# Shaping a nanobody against a dynein light chain

Our target was a dynein light chain from Mesangiospermae: MLEGKATVEDTDMPAKMQLQATSAASRALDRFDVLDCRSIAAHIKKEFDTAHGPGWQCVVGCSFGCYFTHSKGSFIYFKLESLRFLVFKGMSDDQEQPLPLPPC

Our starting nanobody, numbered sequentially rather than by an antibody scheme, was: EVQLVESGGGVVQPGGSLRLSCAASGFTFSNYNMYWYRQAAGIERELIASILRNGLAIYVDSVKGRFTISRDNSENTMYLQMNSLRAEDTGLYYCASLPADAIILEEDDLDYWGQGTLVTVSS

Every structure and every change in binding described here was computed from a model of the interface, and none was measured.

## 1. D101F and A102D

The first candidate paired D101F with A102D in CDR3, and the modelled interaction got weaker. Binder residue 101 still only grazed the target's Arg27, and residue 102 kept its backbone hydrogen bond to that arginine. Moving the negative charge along the loop produced no salt bridge, and the contacts left the loss unexplained.

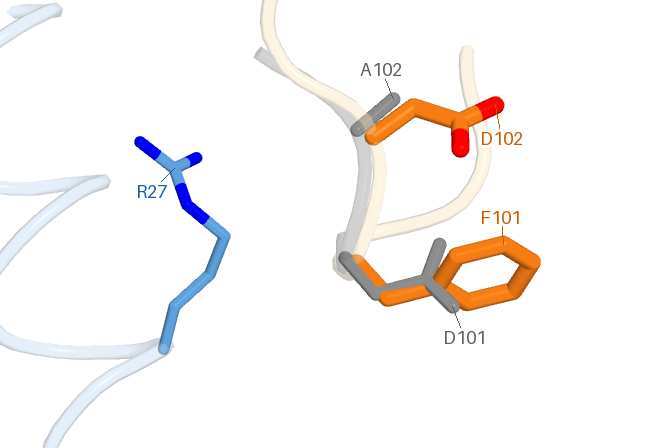
D101F and A102D beside Arg27, with old side chains in gray, new ones in orange and the target in blue. Each close-up shows one of several predicted models, with close polar atoms joined by dashes; some don't hold up in repeat predictions, and the text doesn't count them.

## 2. L52N

L52N, in CDR2, was predicted to weaken binding. The binder's Leu52 had rested against Thr22 on a target helix, whereas asparagine found no steady partner. The binder's Ile104 also lost target Leu19. We can infer that this spot preferred a nonpolar side chain to an amide of similar size.

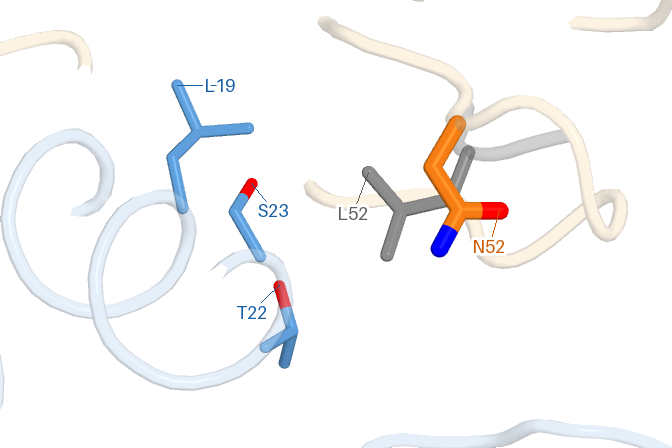
L52N with target Leu19, Thr22 and Ser23.

## 3. L56F and A100S

Together, L56F and A100S were predicted to destabilize the complex greatly. In the baseline, Leu56 of CDR2 nestled among target Ala6, Thr7, Val8 and Thr22, between a strand and a helix, while Ala100 of CDR3 merely brushed target Arg27. The candidate could not be placed reliably, so crowding by the aromatic ring was only a plausible explanation.

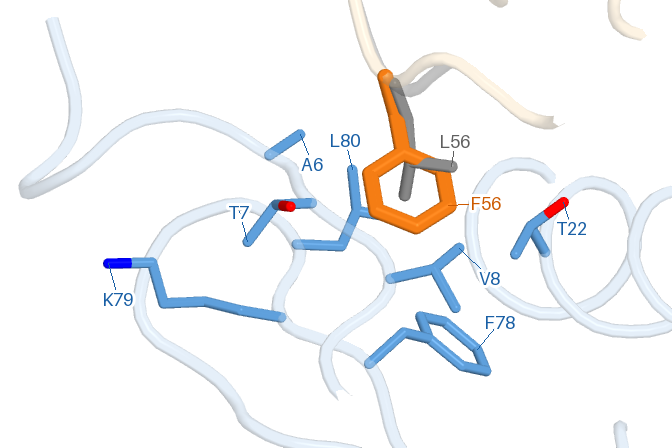
L56F laid onto the baseline pose, amid target Ala6, Thr7, Val8 and Thr22.

## 4. L56M and L105Q

The combination of L56M and L105Q was predicted to be neutral, and the baseline stayed. Methionine kept target Ala6, Thr7 and Thr22 and traded Val8 for Phe78, suggesting that a flexible nonpolar chain could stand in for leucine. In CDR3, Gln105 made a backbone hydrogen bond to target Lys16, and the binder's Asn54 gained a hydrogen bond to target Ser26, without net benefit.

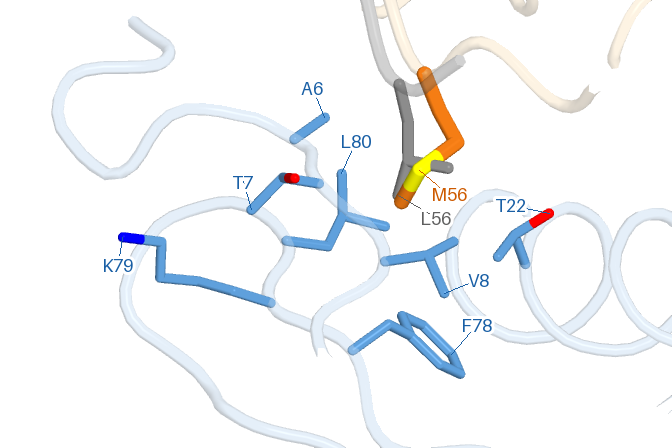
L56M among target Ala6, Thr7, Val8, Thr22 and Phe78.

## 5. A102F and I103L

With A102F and I103L, predicted affinity decreased. Both original CDR3 residues had engaged target Arg27, Ala102 through a backbone hydrogen bond and Ile103 through packing. Added bulk or altered branching may have disturbed that arrangement, but there was no dependable structure to check.

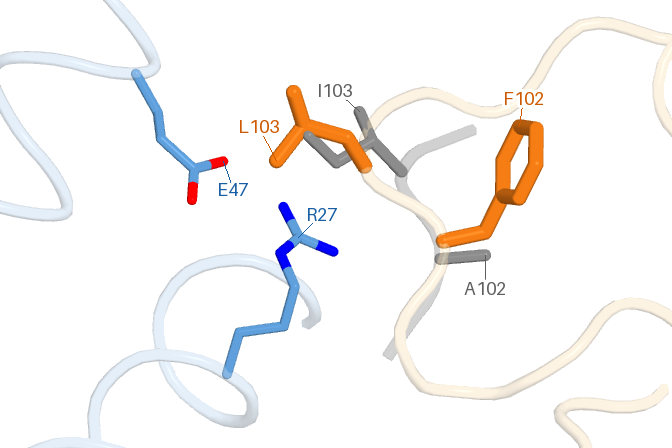
A102F and I103L near target Arg27 and Glu47.

## 6. Y35D and I58L

Next came Y35D with I58L, a pair predicted to be strongly deleterious. Tyr35 of CDR1 had leaned on target Leu19, and Ile58 of CDR2 had lain along target Ala15, Gln18 and Thr22. The new binding geometry was uncertain. A charge beside a leucine could have been costly, as could reshaping the side chain against the helix.

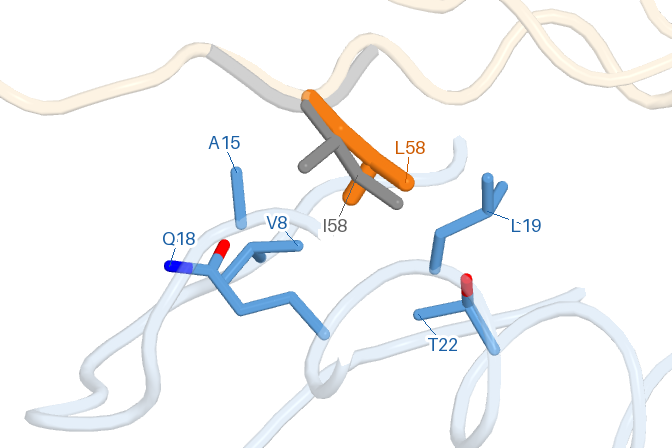
I58L superimposed on the baseline pose, with target Ala15, Gln18, Leu19 and Thr22.

## 7. S50R and L56Q

When S50R and L56Q entered CDR2, the modelled interaction got much weaker. Binder Ser50 had sat just within reach of target Leu19, so arginine brought bulk and charge toward a hydrophobic residue. Glutamine, meanwhile, put an amide where Leu56 had supplied nonpolar packing. Either might explain why no convincing complex emerged.

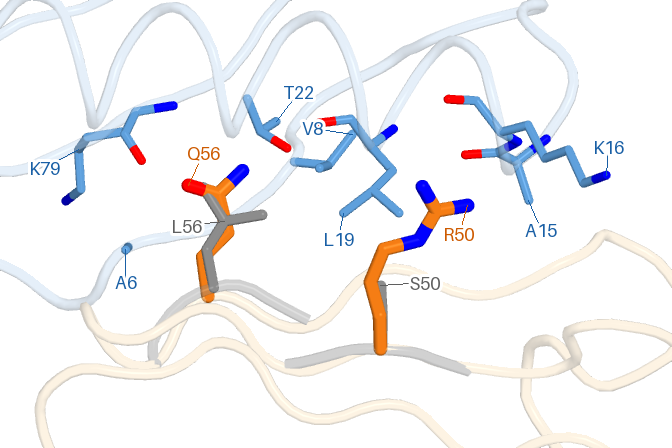
S50R and L56Q laid onto the baseline pose, near target Ala6, Val8, Leu19 and Thr22.

## 8. L56F and L105P

L56F returned alongside L105P, and predicted affinity decreased sharply, leaving the nanobody's placement unresolved. Binder Leu105 had only skimmed target Gln20, although proline could have constrained the CDR3 backbone. Notice that both Phe56 candidates fared badly, which cast suspicion on the ring without isolating it.

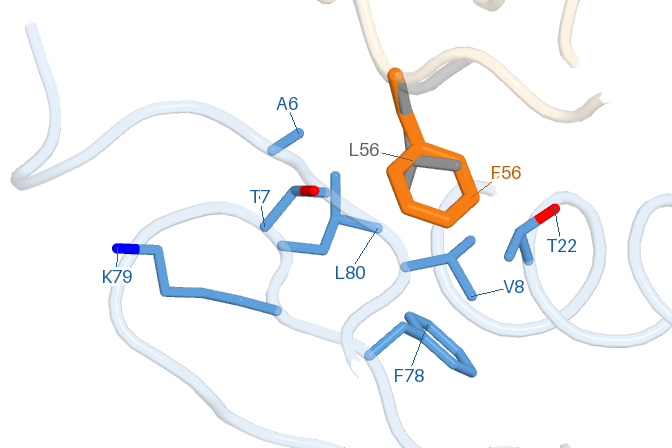
L56F overlaid on the baseline pose, beside target Ala6, Thr7, Val8 and Thr22.

## 9. L56I

On its own, L56I was predicted to weaken binding severely. Isoleucine has the same atoms as leucine but branches closer to the backbone. With no trustworthy structure, we could only infer that this shape fitted poorly among target Ala6, Thr7, Val8 and Thr22. Hydrophobicity alone was evidently not enough.

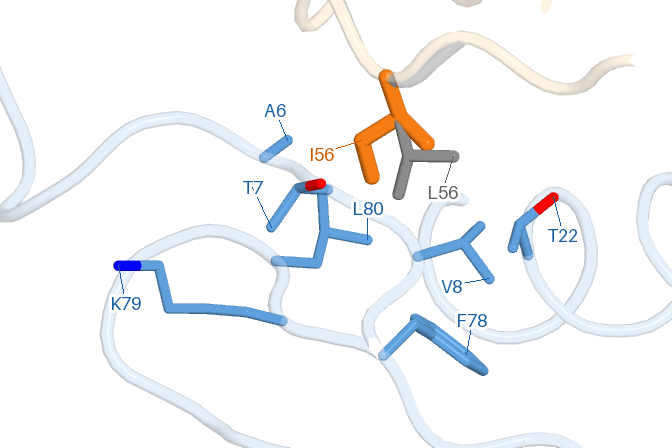
L56I set onto the baseline pose, surrounded by target Ala6, Thr7, Val8 and Thr22.

## 10. N54S and Y59W

The CDR2 replacements N54S and Y59W were predicted to destabilize the complex. Binder Asn54 had packed against target Leu80, a contact serine lost. Tryptophan reached target Lys5 and Ala6, where tyrosine had only grazed Ala15. Nearby binder residues picked up target Gly4 and Lys5, but Leu56 lost target Ala6. The new contacts near the target's N-terminus apparently did not repay the packing given up.

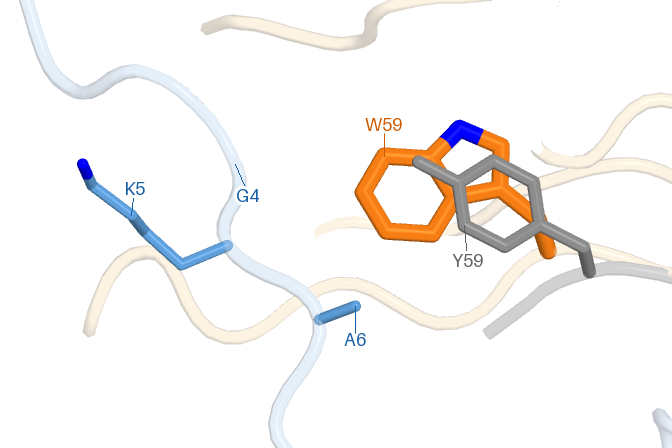
Y59W with target Gly4, Lys5 and Ala6.

## 11. L56R and L105I

Combining L56R with L105I made the modelled interaction far weaker, and no reliable arrangement was found. Arginine placed a long, charged side chain where leucine had fitted between the target's strand and helix. That seemed the likelier cause, since binder residue 105 had made little contact, though the effects were not separated.

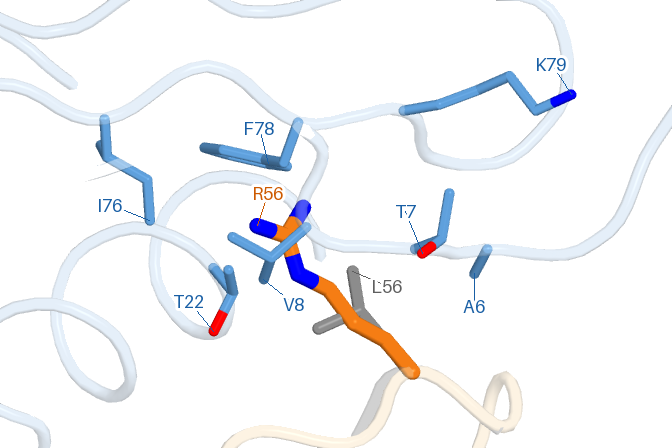
L56R laid onto the baseline pose, among target Ala6, Val8, Thr22, Ile76 and Phe78.

## 12. L56V and I104V

L56V with I104V was predicted to be highly deleterious. Each replacement removed a carbon from a packing side chain, one facing the target's strand and the other its Leu19. The complex was too uncertain to inspect, but valine at 56 shared isoleucine's early branching and offered less reach.

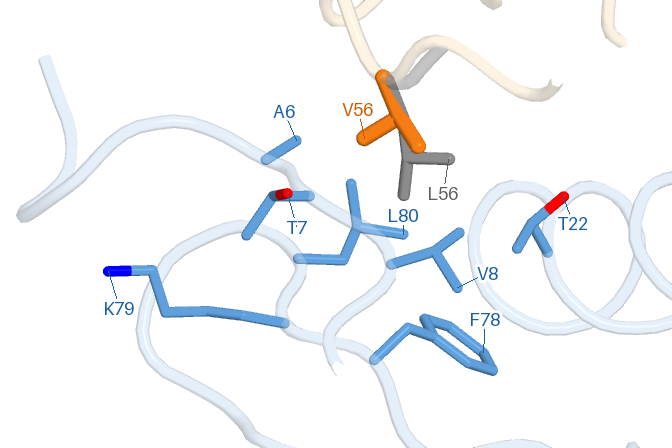
L56V superimposed on the baseline pose, with target Ala6, Thr7, Val8 and Thr22.

## 13. L105K

L105K left predicted affinity essentially unchanged and was not kept. Like glutamine earlier, lysine made a backbone hydrogen bond to target Lys16, where leucine had only brushed Gln20. Binder Ser50 gained packing against target Leu19, while binder Ile103 lost target Arg27. These shifts may have cancelled out.

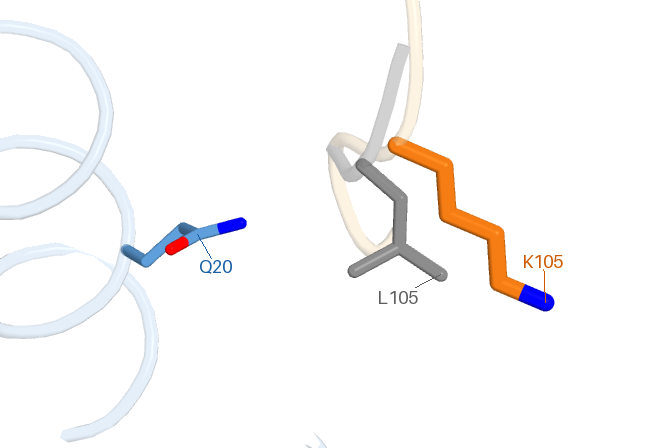
L105K beside target Gln20.

## 14. N33D and I103L

The pair N33D and I103L was predicted to destabilize the complex markedly. Asn33 of CDR1 had scarcely met target Ser23, while binder Ile103 had rested on target Arg27. Neither candidate containing Leu103 gave a credible structure, so branching may have mattered here too, although the new charge at 33 could also have contributed.

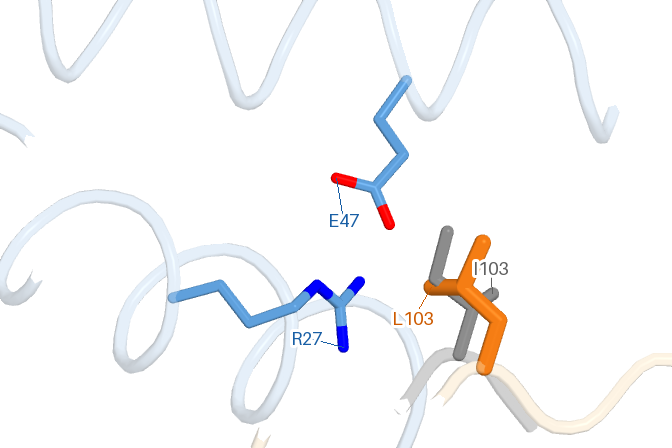
I103L overlaid on the baseline pose, near target Arg27 and Glu47.

## 15. I58S

With I58S alone, predicted affinity decreased steeply. The binder's isoleucine had spanned target Ala15, Gln18 and Thr22, on successive turns of a helix. Small, polar serine probably could not cover that surface, though its actual contacts could not be established.

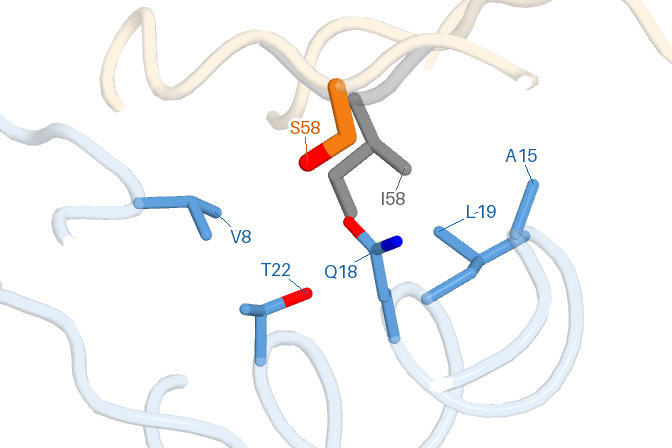
I58S laid onto the baseline pose, facing target Ala15, Gln18, Leu19 and Thr22.

## 16. Y35V

Y35V was predicted to strengthen binding, and this candidate became the baseline. The binder's tyrosine had touched target Leu19, yet valine made no lasting contact at all. So where did the gain come from? Binder Ser50 now packed against Leu19, and binder Ala100 formed a backbone hydrogen bond to target Arg27. Further along CDR3, Ile103 switched from target Arg27 to Glu47, and Ile104 released Leu19. Removing the ring may have let its neighbours settle more favorably.

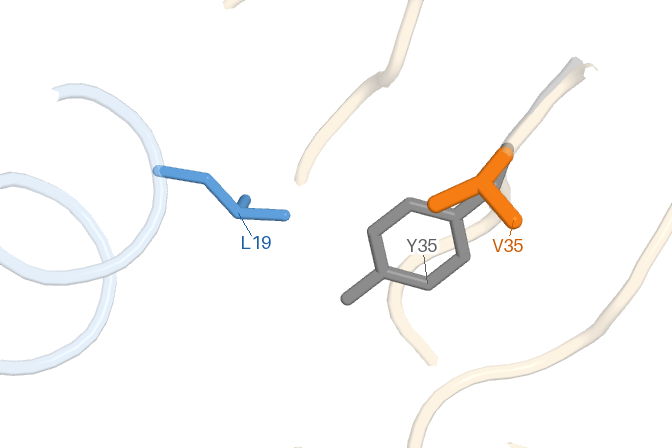
Y35V with target Leu19.

## 17. R53K and I104F

Added to the Val35 baseline, R53K and I104F were predicted to be beneficial, and both were carried forward. Lys53 in CDR2 preserved arginine's salt bridge to target Asp30. Binder Ile104 had only skimmed target Gln20 and Ala51, whereas phenylalanine packed against target Lys16 and Leu19 and made a backbone hydrogen bond to Gln20.

An aromatic ring can cover both a leucine and the hydrocarbon stem of a lysine. That plausibly outweighed losing the binder's Ala100 hydrogen bond and its Leu105 contact with target Leu19, although neither replacement was tested alone.

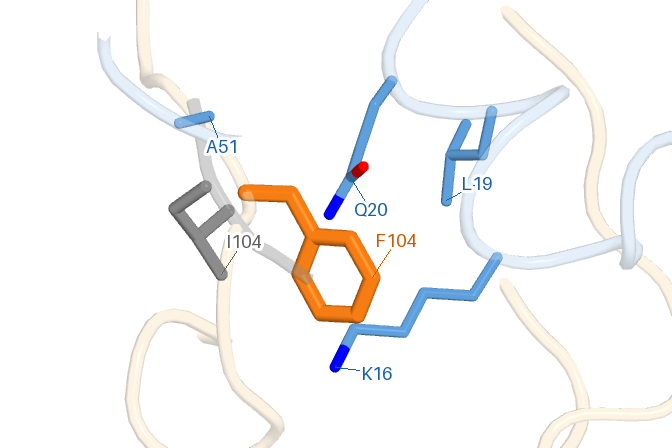
I104F among target Lys16, Leu19, Gln20 and Ala51.

## 18. Y59F

Against this updated baseline, Y59F made the modelled interaction weaker. Binder residue 59 hardly met the target with or without its hydroxyl. Farther away, however, binder Phe104 left target Lys16 and Leu19 for Ala51, while binder Ala100 and Leu105 recovered their earlier contacts. The cost seemed indirect, perhaps arising from that shift in CDR3.

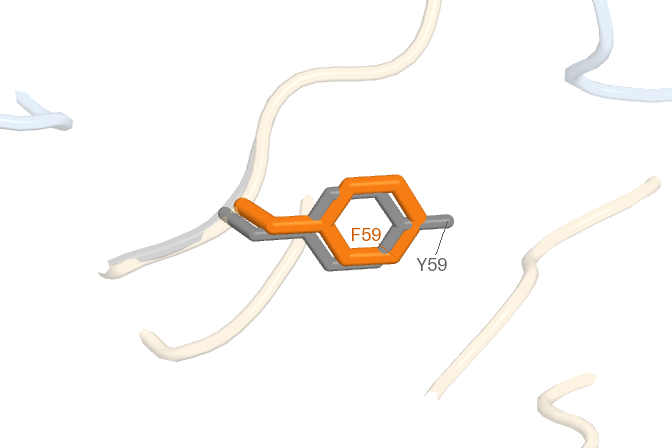
Y59F, with no target residue close enough to be drawn.

## 19. I58V and A100S

I58V together with A100S was predicted to weaken binding. Valine retained target Ala15 and Gln18 but lost Leu19 and Thr22, while binder residue 100 still only grazed target Arg27. Binder Phe104 again exchanged target Lys16 and Leu19 for Ala51. In CDR2, Leu56 gained target Leu80 and Ala57 made a backbone hydrogen bond with target Ala6, apparently too little to offset the reduced coverage of the helix.

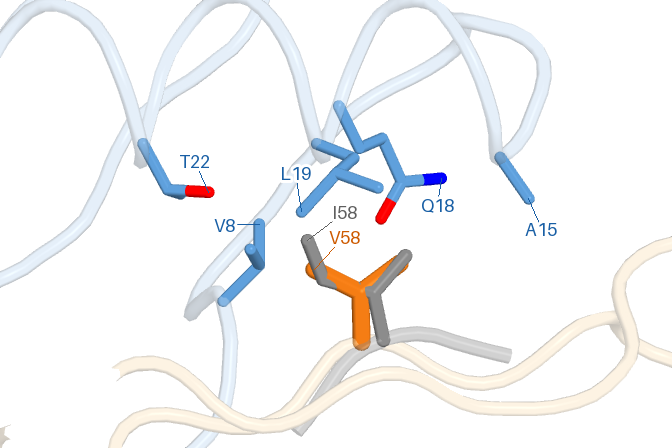
I58V facing target Val8, Ala15, Gln18, Leu19 and Thr22.

## The resulting design and the target's preferences

The best design was candidate 17, which carried Y35V, R53K and I104F. Its predicted affinity was far higher than that of the starting nanobody, and its interface was modelled with confidence.

Its sequence was: EVQLVESGGGVVQPGGSLRLSCAASGFTFSNYNMVWYRQAAGIERELIASILKNGLAIYVDSVKGRFTISRDNSENTMYLQMNSLRAEDTGLYYCASLPADAIFLEEDDLDYWGQGTLVTVSS

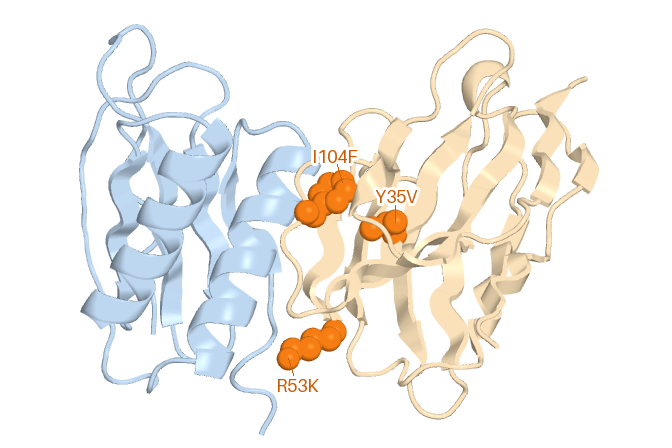
The whole final complex, with the target in pale blue, the binder in pale orange and the side chains that differ from the start as orange spheres.

So what did this target want from a binder? Above all, the predictions favored closely fitted nonpolar side chains in CDR2. Leu52 met target Thr22, Ile58 covered target Ala15, Gln18, Leu19 and Thr22, and Leu56 linked that helix to target Ala6 and Thr7. Around them, binder Ser50 and Asn54 touched target Leu19 and Leu80, respectively, while the framework's Leu47 and Val60 reached target Lys16 and Ala15.

The predictions also favored compact valine over tyrosine at binder position 35 and, in combination with Lys53, an aromatic ring at 104 lying across target Lys16 and Leu19. Polar contacts bordered this packing. Binder Lys53 and Glu106 formed salt bridges with target Asp30 and Lys16, and binder Ala102 and Leu105 made backbone hydrogen bonds with target Arg27 and Lys16. Position 105 was forgiving enough to accept lysine or glutamine.

As for what to avoid, the predictions argued against polar replacements at binder positions 52 and 58, and every candidate that altered Ile58, Tyr59 or Ile103 lost ground, though often with a second replacement present. At 56, only the methionine candidate held level. Isoleucine was costly by itself, while valine, phenylalanine, glutamine and arginine all appeared in strongly disfavored pairs. Overall, the predictions favored preserving the fit around target Leu19 and Thr22 over collecting extra contacts elsewhere.